This site poses a problem of charge and flexibility. Its helices and loops present many arginines, whose long side chains are costly to bury without a polar partner, alongside a few acidic and nonpolar residues. The target is a Bacteroidota cAMP-binding domain of the kind found in CRP or in regulatory subunits of cAMP-dependent protein kinases, and the binder is a nanobody. All structures are predictions, and every binding outcome is computed from their interfaces rather than measured.

Target sequence: MIDNFERFITSETACTKDEVKLICSLATEKKLRRRQLLMHEGEVCRFKAFVIKGLLRTYRTGDDGAEYNMRFAVENGWMLDTESYNSQLPSKYNIEALEDTAVLLWSRETMDKIFEAVPAFRSYSEKLKTSSHDANLNRILMNISYTAEEKYQEFVTSFPDVFRRIPLHMVASYLGVSRETLSRIRHAQLKRQKEFNDNGQQ

Starting nanobody: QVKLEESGGGLVQAGGSLRLSCAASGSISSIDSMGWFRQAPGKEREFVADITWDSGITYYADSVKGRFTIYRDNYKNTVYLQMNSLKPEDTAVYYCNAEEIAAEPDYWGQGTQVTVSS

Co-folded model of the target and the binder:
């Protein structure tokens, strides 16, 4: 039976079926229960993870015990701490499953061999780096120039699958907005949608 | 369907203490956090405190930090709000709140009156 990863990579890259099978053969499958950590803060990130099913977050616990959400990954998404992976220094972050999650893992050493053997996959990796850079710039712009309502709308528009699967306090942490502020914004948006629907029915 | 039942409100002198309780029942396995909001007459409902169900992380409005403490008893599916050093401006209806996911409306209790006399 063909893995969902094989179908996805075949659709997104110029990799041949034999090349995708090689990449899959070098992976380790890991299953995580909801709230299980894939990586603890202070560990070195020695892998790239691909989400087959489920939802991962990257977060840091502050000195006050609060959690600061940095990134989410859903199905067909990749997750790692790139800084720790590249430098091989301890990570500042935890990577946690927010649902029962299945991932494929490749070590750094294995991934380097794959890039040498499969140039089309290396090209895909470079495309992902470019997309990530663009997303990071947009997040910087959002943080310095958006109102809380604009940040909320951007999240709902850009990450609808995540928005439907995580609690509001995690959205608030990701946006750097208080939960109180987001609760008022969400309530106002739901009220406007209800009023629009009611007015559209005569 | 999650049902929230508040108790513990009442009348108290300034400087006094009260403890609010909120018991959750029904389809509670998906609750991520529970907490409290309050609404004074003529004002909008405002956040007071909440606690995440699994990890026990607490959040407080600035106006209540150091005076109010939220804690949970997961065995009883109950969240408590210990309110100390109460002030007349704490007078409000206090509503229990439960959150599951951001895309869905929260669950709300019926509210319990807290009145702080000067």
């Amino acid at each position: 039976m063909i893995d969902n990863f094989e179908r996805f990579i075949t659709s997104e890259t110029a990799c041949t079926k034999d090349e995708v099978k090689l990449i899959c053969s070098l992976a380790t499958e890991k299953k995580l229960r909801r709230r299980q950590l894939l990586m603890h803060e202070g560990e070195v990130c020695r892998f790239k993870a691909f989400v087959i099913k489920g939802l991962l977050r990257t977060y840091r616990t502050g000195d006050d015990g609060a959690e600061y959400n940095m990134r989410f990954a859903v199905e067909n998404g990749w997750m790692l701490d790139t800084e720790s992976y590249n430098s091989q220094l301890p990570s500042k972050y935890n990577i946690e499953a927010l649902e029962d999650t299945a991932v494929l893992l490749w070590s750094r050493e294995t991934m380097d061999k794959i890039f040498e053997a499969v140039p089309a996959f290396r090209s895909y990796s470079e495309k992902l780096k470019t997309s990530s850079h663009d997303a990071n710039l947009n997040r910087i712009l959002m943080n310095i120039s958006y109102t809380a309502e604009e940040k909320y709308q951007e999240f709902v528009t850009s990450f609808p699958d995540v928005f439907r699967r995580i609690p509001l306090h995690m959205v608030a942490s990701y946006l750097g907005v208080s939960r109180e502020t987001l609760s008022r914004i969400r309530h106002a948006q739901l009220k406007r949608q209800k009023e629009f629907n009611d007015n559209g029915q005569q | 369907q999650v049902k929230l039942e508040e108790s513990g409100g009442g009348l108290v002198q300034a400087g006094g203490s009260l403890r609010l309780s909120c018991a959750a029942s029904g389809s509670i396995s998906s609750i991520d956090s529970m907490g409290w909001f309050r609404q004074a007459p003529g004002k909008e409902r405002e956040f007071v405190a909440d606690i995440t169900w699994d990890s026990g992380i607490t959040y407080y409005a600035d106006s209540v930090k150091g005076r109010f403490t939220i804690y949970r008893d997961n065995y009883k599916n109950t969240v408590y709000l210990q309110m100390n050093s109460l002030k007349p401006e704490d007078t409000a209806v206090y509503y229990c709140n439960a959150e599951e996911i951001a895309a869905e409306p929260d669950y709300w209790g019926q509210g319990t009156q807290v009145t702080v006399s000067s």

Numbering is sequential along each chain, with no antibody scheme applied. Each mutant is built on the best design so far, called the reference, and all mutations are in the binder.

I101S, in CDR3, is predicted to bind better than the starting nanobody and becomes the reference. The starting design has no reliable placement on the target, so the old contacts of I101 are unknown. S101 hydrogen-bonds to the backbone of target R164 and rests against target R165. A small polar side chain plausibly lets the loop approach this backbone closely.

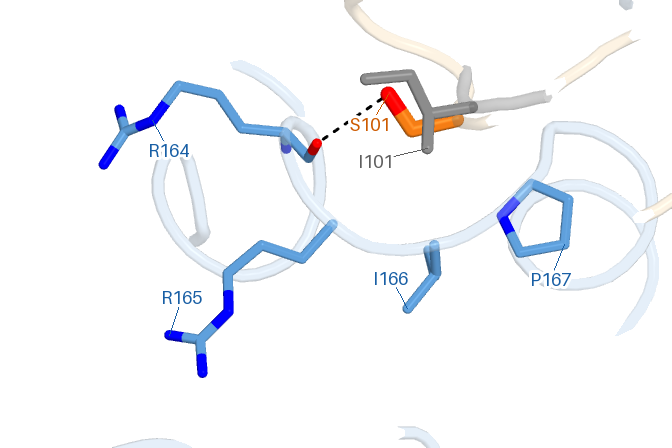
I101S beside target R164, R165, I166 and P167, with the old side chain in gray, the new one in orange and target residues in blue. These views use one predicted model apiece and draw its polar contacts as dashes; the text counts only contacts that most of the models share.

E104D, also in CDR3, is predicted to bind worse and is dropped. E104 hydrogen-bonds to target R186 through its backbone, whereas the mutant cannot be placed with confidence. Aspartate keeps both the charge and the backbone atoms, so the old contact does not explain the loss.

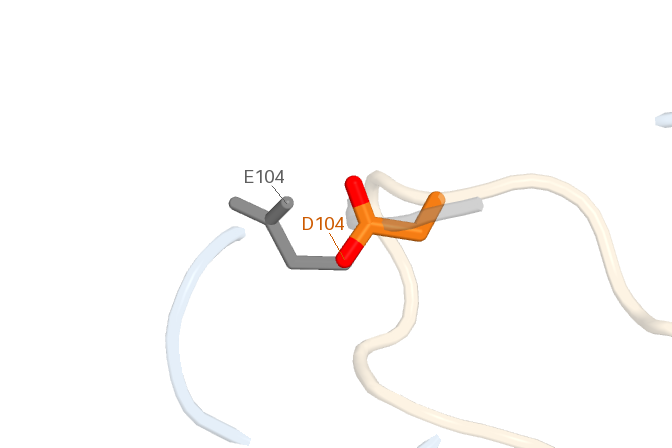
E104D, with no target residue near enough to be drawn.

D32N+D106E is predicted to bind better, and both mutations enter the reference. In CDR1, D32 forms a salt bridge with target R35 and a hydrogen bond with H169. N32 exchanges these for a hydrogen bond to target R34 and stays against P167. In CDR3, the longer E106 preserves the salt bridge to target R186, while binder S101 gains packing on target R164. Neither mutation is tested alone, so the gain belongs to the pair.

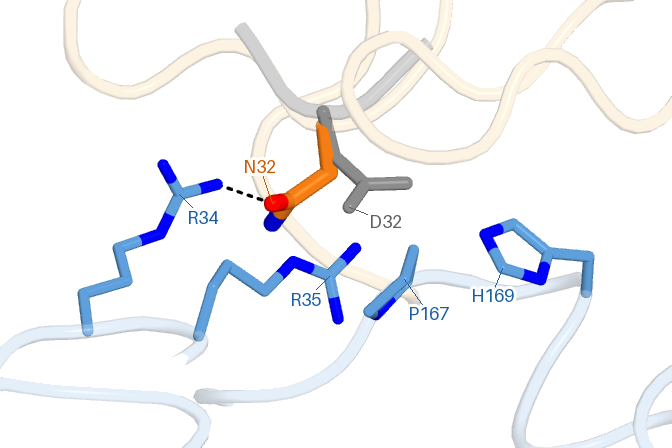
D32N with target R34, R35, P167 and H169.

S55D, in CDR2, is predicted to bind far worse and is discarded. S55 only grazes target E67. D55 forms a salt bridge with target R35, but the neighbouring binder residue D54 stops packing on that arginine. A carboxylate next to D54 and near target E67 may cause repulsion that outweighs the new ion pair.

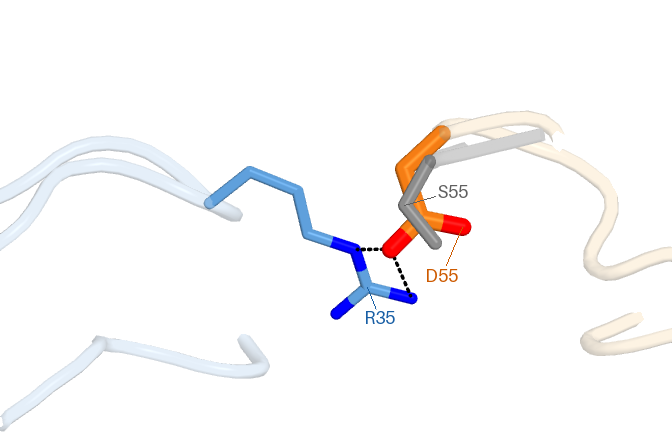
S55D and target R35, with the old binder superimposed on the new pose.

With I57N, in CDR2, the nanobody is predicted to bind worse, and the reference stands. I57 lies against target E67, which N57 scarcely reaches. Binder T52 gains a hydrogen bond to target H169, but this apparently does not replace the packing of the branched nonpolar side chain.

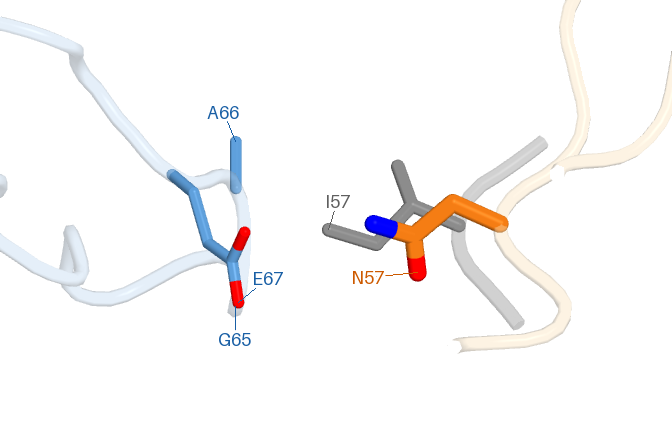
I57N near target G65, A66 and E67.

T52D, in the same loop, is predicted to bind far better and becomes the reference. T52 simply packs against target H169. D52 keeps that contact, adds a hydrogen bond to the histidine and forms a salt bridge with target R35. Binder D50 also gains packing on target R179. The likely advantage is that a side chain of similar size now serves both target residues, adding polar bonds without giving up packing.

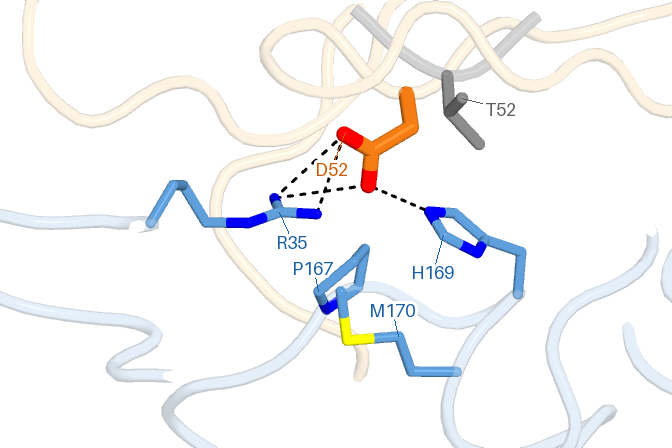
T52D with target R35, P167, H169 and M170.

S33T, in CDR1, is predicted to bind about as well as the reference and is not kept. S33 makes only glancing contact with target P167 and H169. T33 packs on the proline, while binder D50 loses its packing on target R179. These small changes may offset each other.

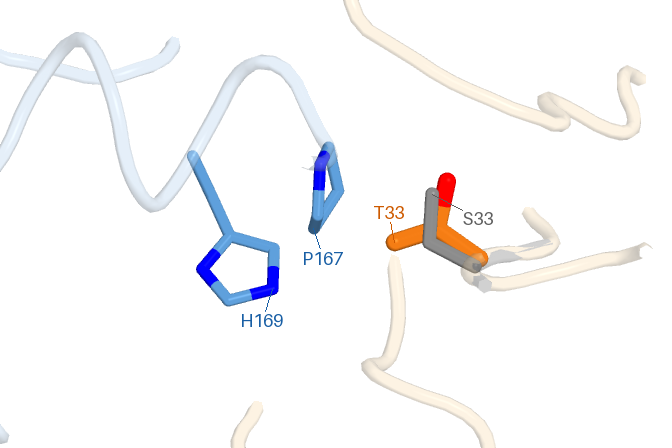
S33T beside target P167 and H169.

For E99D+E106A, both in CDR3, the prediction is far worse binding, and neither is retained. E99 packs on target P167, hydrogen-bonds to the backbone of L168 and forms a salt bridge with R186. The shorter D99 pairs with target R179 and R186 but loses the proline and backbone contacts. A106 has no persistent target contact, giving up both the packing and the salt bridge of E106 with R186. Either loss could matter, and the double mutant does not separate them.

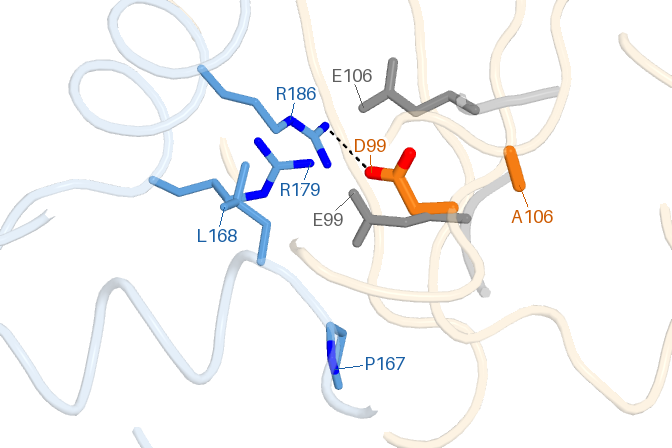
E99D+E106A with target P167, L168, R179 and R186.

S33R is predicted to bind far worse and is set aside. In place of the light contact of S33 with target P167 and H169, the model finds no dependable arrangement of the complex. Since threonine is tolerated here, arginine's length, or its positive charge against a basic surface, is the probable cause.

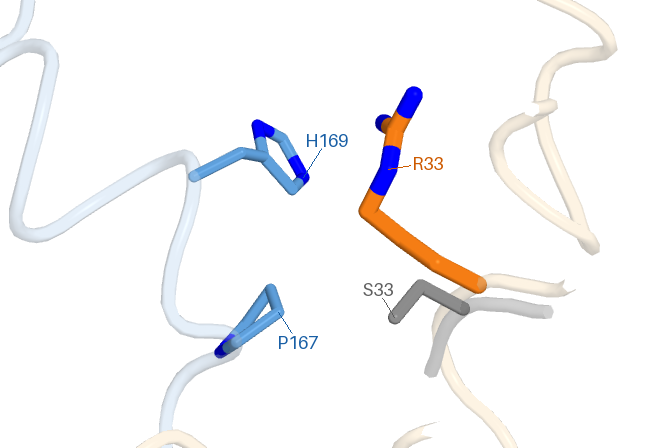
S33R near target P167 and H169.

S33V leaves predicted binding essentially unchanged, so serine stays. Like threonine, valine turns the marginal contact with target P167 into packing, and binder D50 again loses packing on target R179. Binder E99 gains a salt bridge to that arginine. The position appears to accept small side chains with or without a hydroxyl.

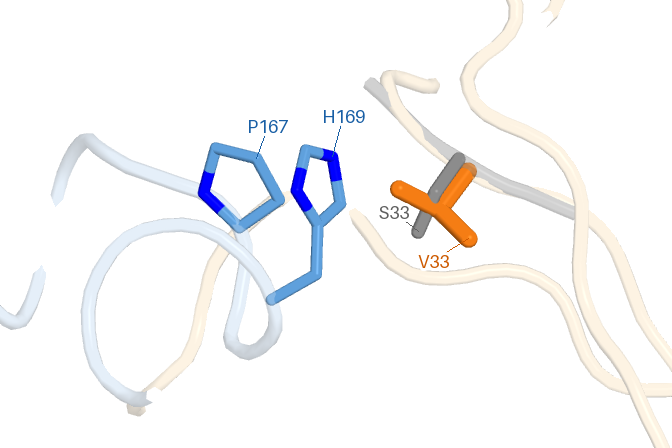
S33V beside target P167 and H169.

I31V, in CDR1, is predicted to bind much like the reference and is not carried forward. Both residues hydrogen-bond to target R34 through the binder backbone, which probably explains why removing a methyl group matters so little.

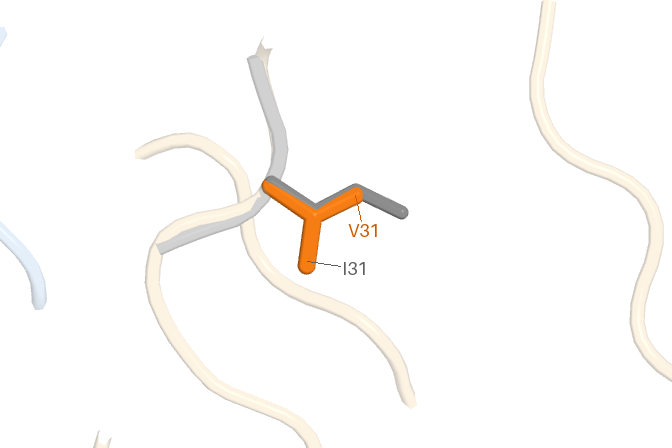
I31V, with no target residue close enough to show.

S101Y is predicted to bind worse, and the reference is unchanged. Y101 still packs on target R164 and R165 and also reaches I166, but it lacks the hydrogen bond of S101 to the R164 backbone. Binder contacts with target R179 shift just as in the neutral S33V mutant, so they are an unlikely cause. Together with I101S, this suggests that a compact hydrogen-bonding group is worth more here than added bulk.

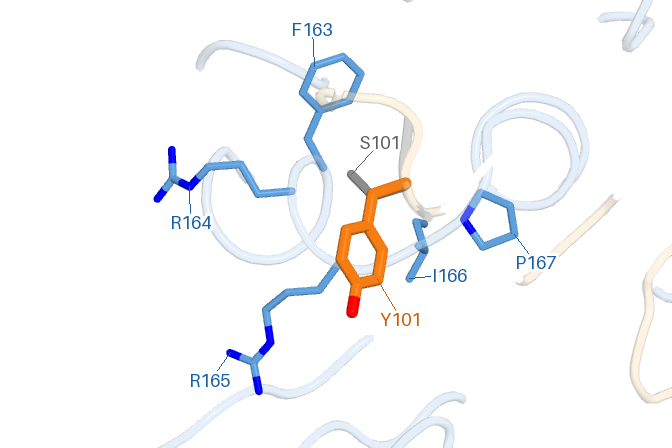
S101Y with target F163, R164, R165, I166 and P167.

The CDR2 mutant D50G is predicted to bind worse and is dropped. D50 packs against target R179 and forms a salt bridge with it, whereas glycine makes no lasting contact. Binder E99 picks up a salt bridge to R179 and binder F37 packs on target S183, but these seem not to compensate.

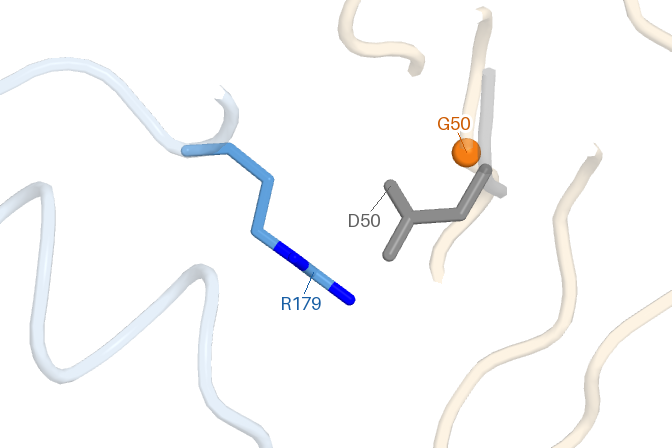
D50G and target R179.

S101N+A102I, in CDR3, is predicted to bind far worse and is not adopted. No trustworthy pose remains. In the reference, S101 bonds to the backbone of target R164, while A102 nestles against target F163 and L168 and uses its own backbone to hydrogen-bond with the I166 backbone and with R186. Larger side chains may prevent this close approach, although the effect cannot be assigned to either mutation.

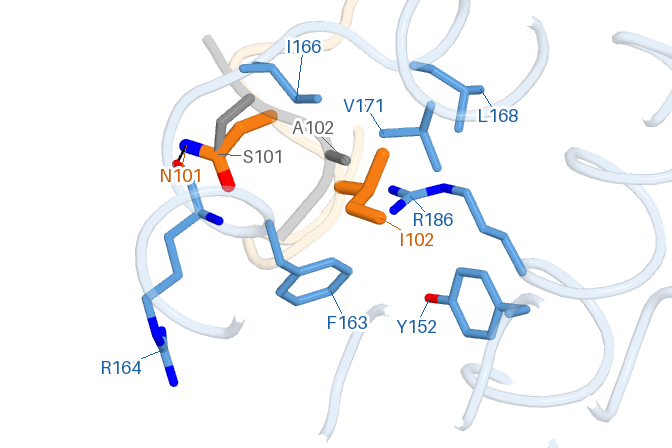
S101N+A102I with target Y152, F163, R164, I166, L168, V171 and R186.

N32Q+Y59D makes little difference to predicted binding, and the reference is retained. Q32 stays against target P167 but moves its hydrogen bond from R34 to the R165 backbone. In CDR2, D59 keeps the packing of Y59 on target R179 while losing its hydrogen bond and packing with H169. Binder F37 gains contact with target S183, and binder E99 a salt bridge with target R179. Gains and losses may balance, but the individual effects are unresolved.

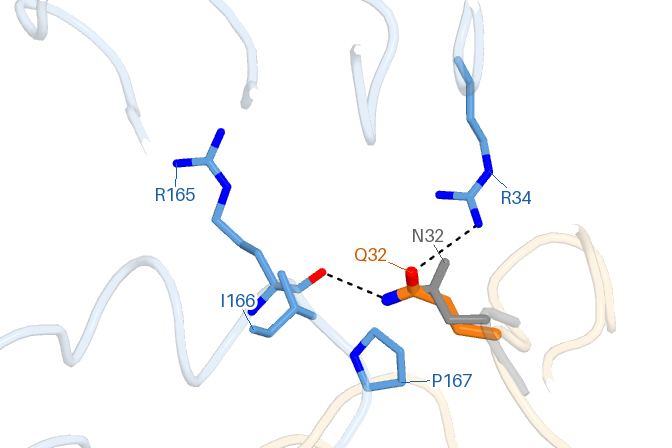
N32Q with target R34, R165, I166 and P167.

D54R+E100F is predicted to bind about the same as the reference and is not kept. D54 forms salt bridges with target R34 and R35. R54 still packs on R35 but brings a positive charge close to R34. In CDR3, E100 brushes target R165, and F100 is similarly peripheral to R165, I166 and P167. The contacts do not explain why the charge reversal is tolerated in this pair.

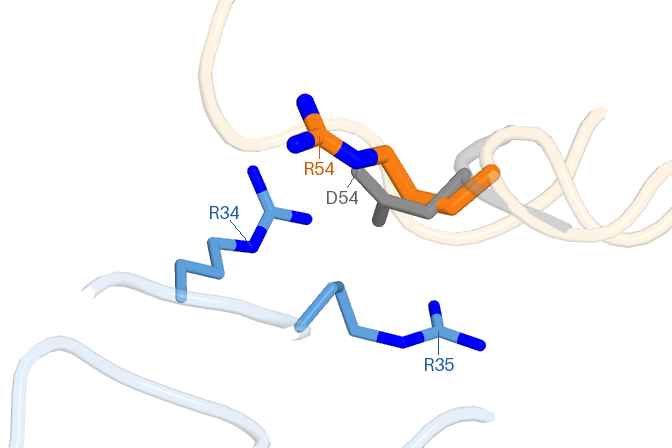
D54R+E100F with target R34 and R35.

The best design overall is D32N+T52D+I101S+D106E. It has a confidently modelled interface and is predicted to bind far better than the starting nanobody.

Final nanobody: QVKLEESGGGLVQAGGSLRLSCAASGSISSINSMGWFRQAPGKEREFVADIDWDSGITYYADSVKGRFTIYRDNYKNTVYLQMNSLKPEDTAVYYCNAEESAAEPEYWGQGTQVTVSS

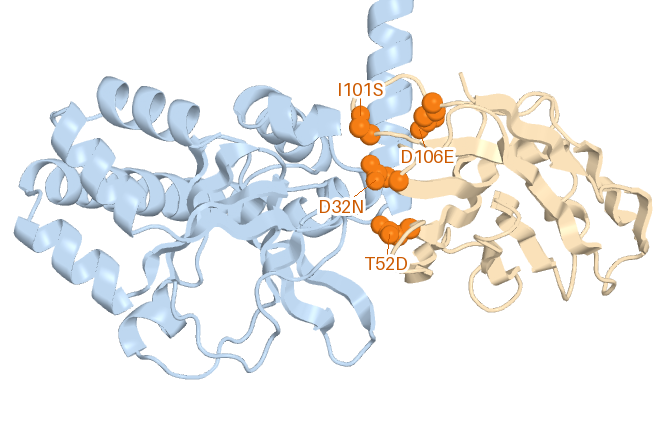
The whole final complex, with the target in pale blue, the binder in pale orange and side chains that differ from the start as orange spheres.

For this target, the predictions favor acidic side chains at specific positions, supported by close backbone pairing. Binder D52 engages target R35 and H169, and binder D50 engages target R179. The glutamates at binder 99 and 106, whose contributions are not separated, converge on target R186. CDR3 is best kept small at S101, A102 and A103, which hydrogen-bond to the target backbone at R164, I166 and F163, respectively. Binder 57 favors isoleucine over asparagine against target E67, and binder N32 supplies a neutral amide for target R34. The framework extends the modelled interface, with binder F47 on target R179 and E180 and binder E44 at target H187 and K191, although these contacts are untested.

Small substitutions at binder 31 and 33 are tolerated without predicted gain. The predictions disfavor arginine at binder 33, aspartate at 55 or 104, bulk at 101, removal of the side chain at 50, and the paired changes that shorten 99 and 106 or enlarge 101 and 102. Even on this arginine-rich surface, an added acid is favored where it preserves the surrounding packing, and a new salt bridge alone does not ensure better predicted binding.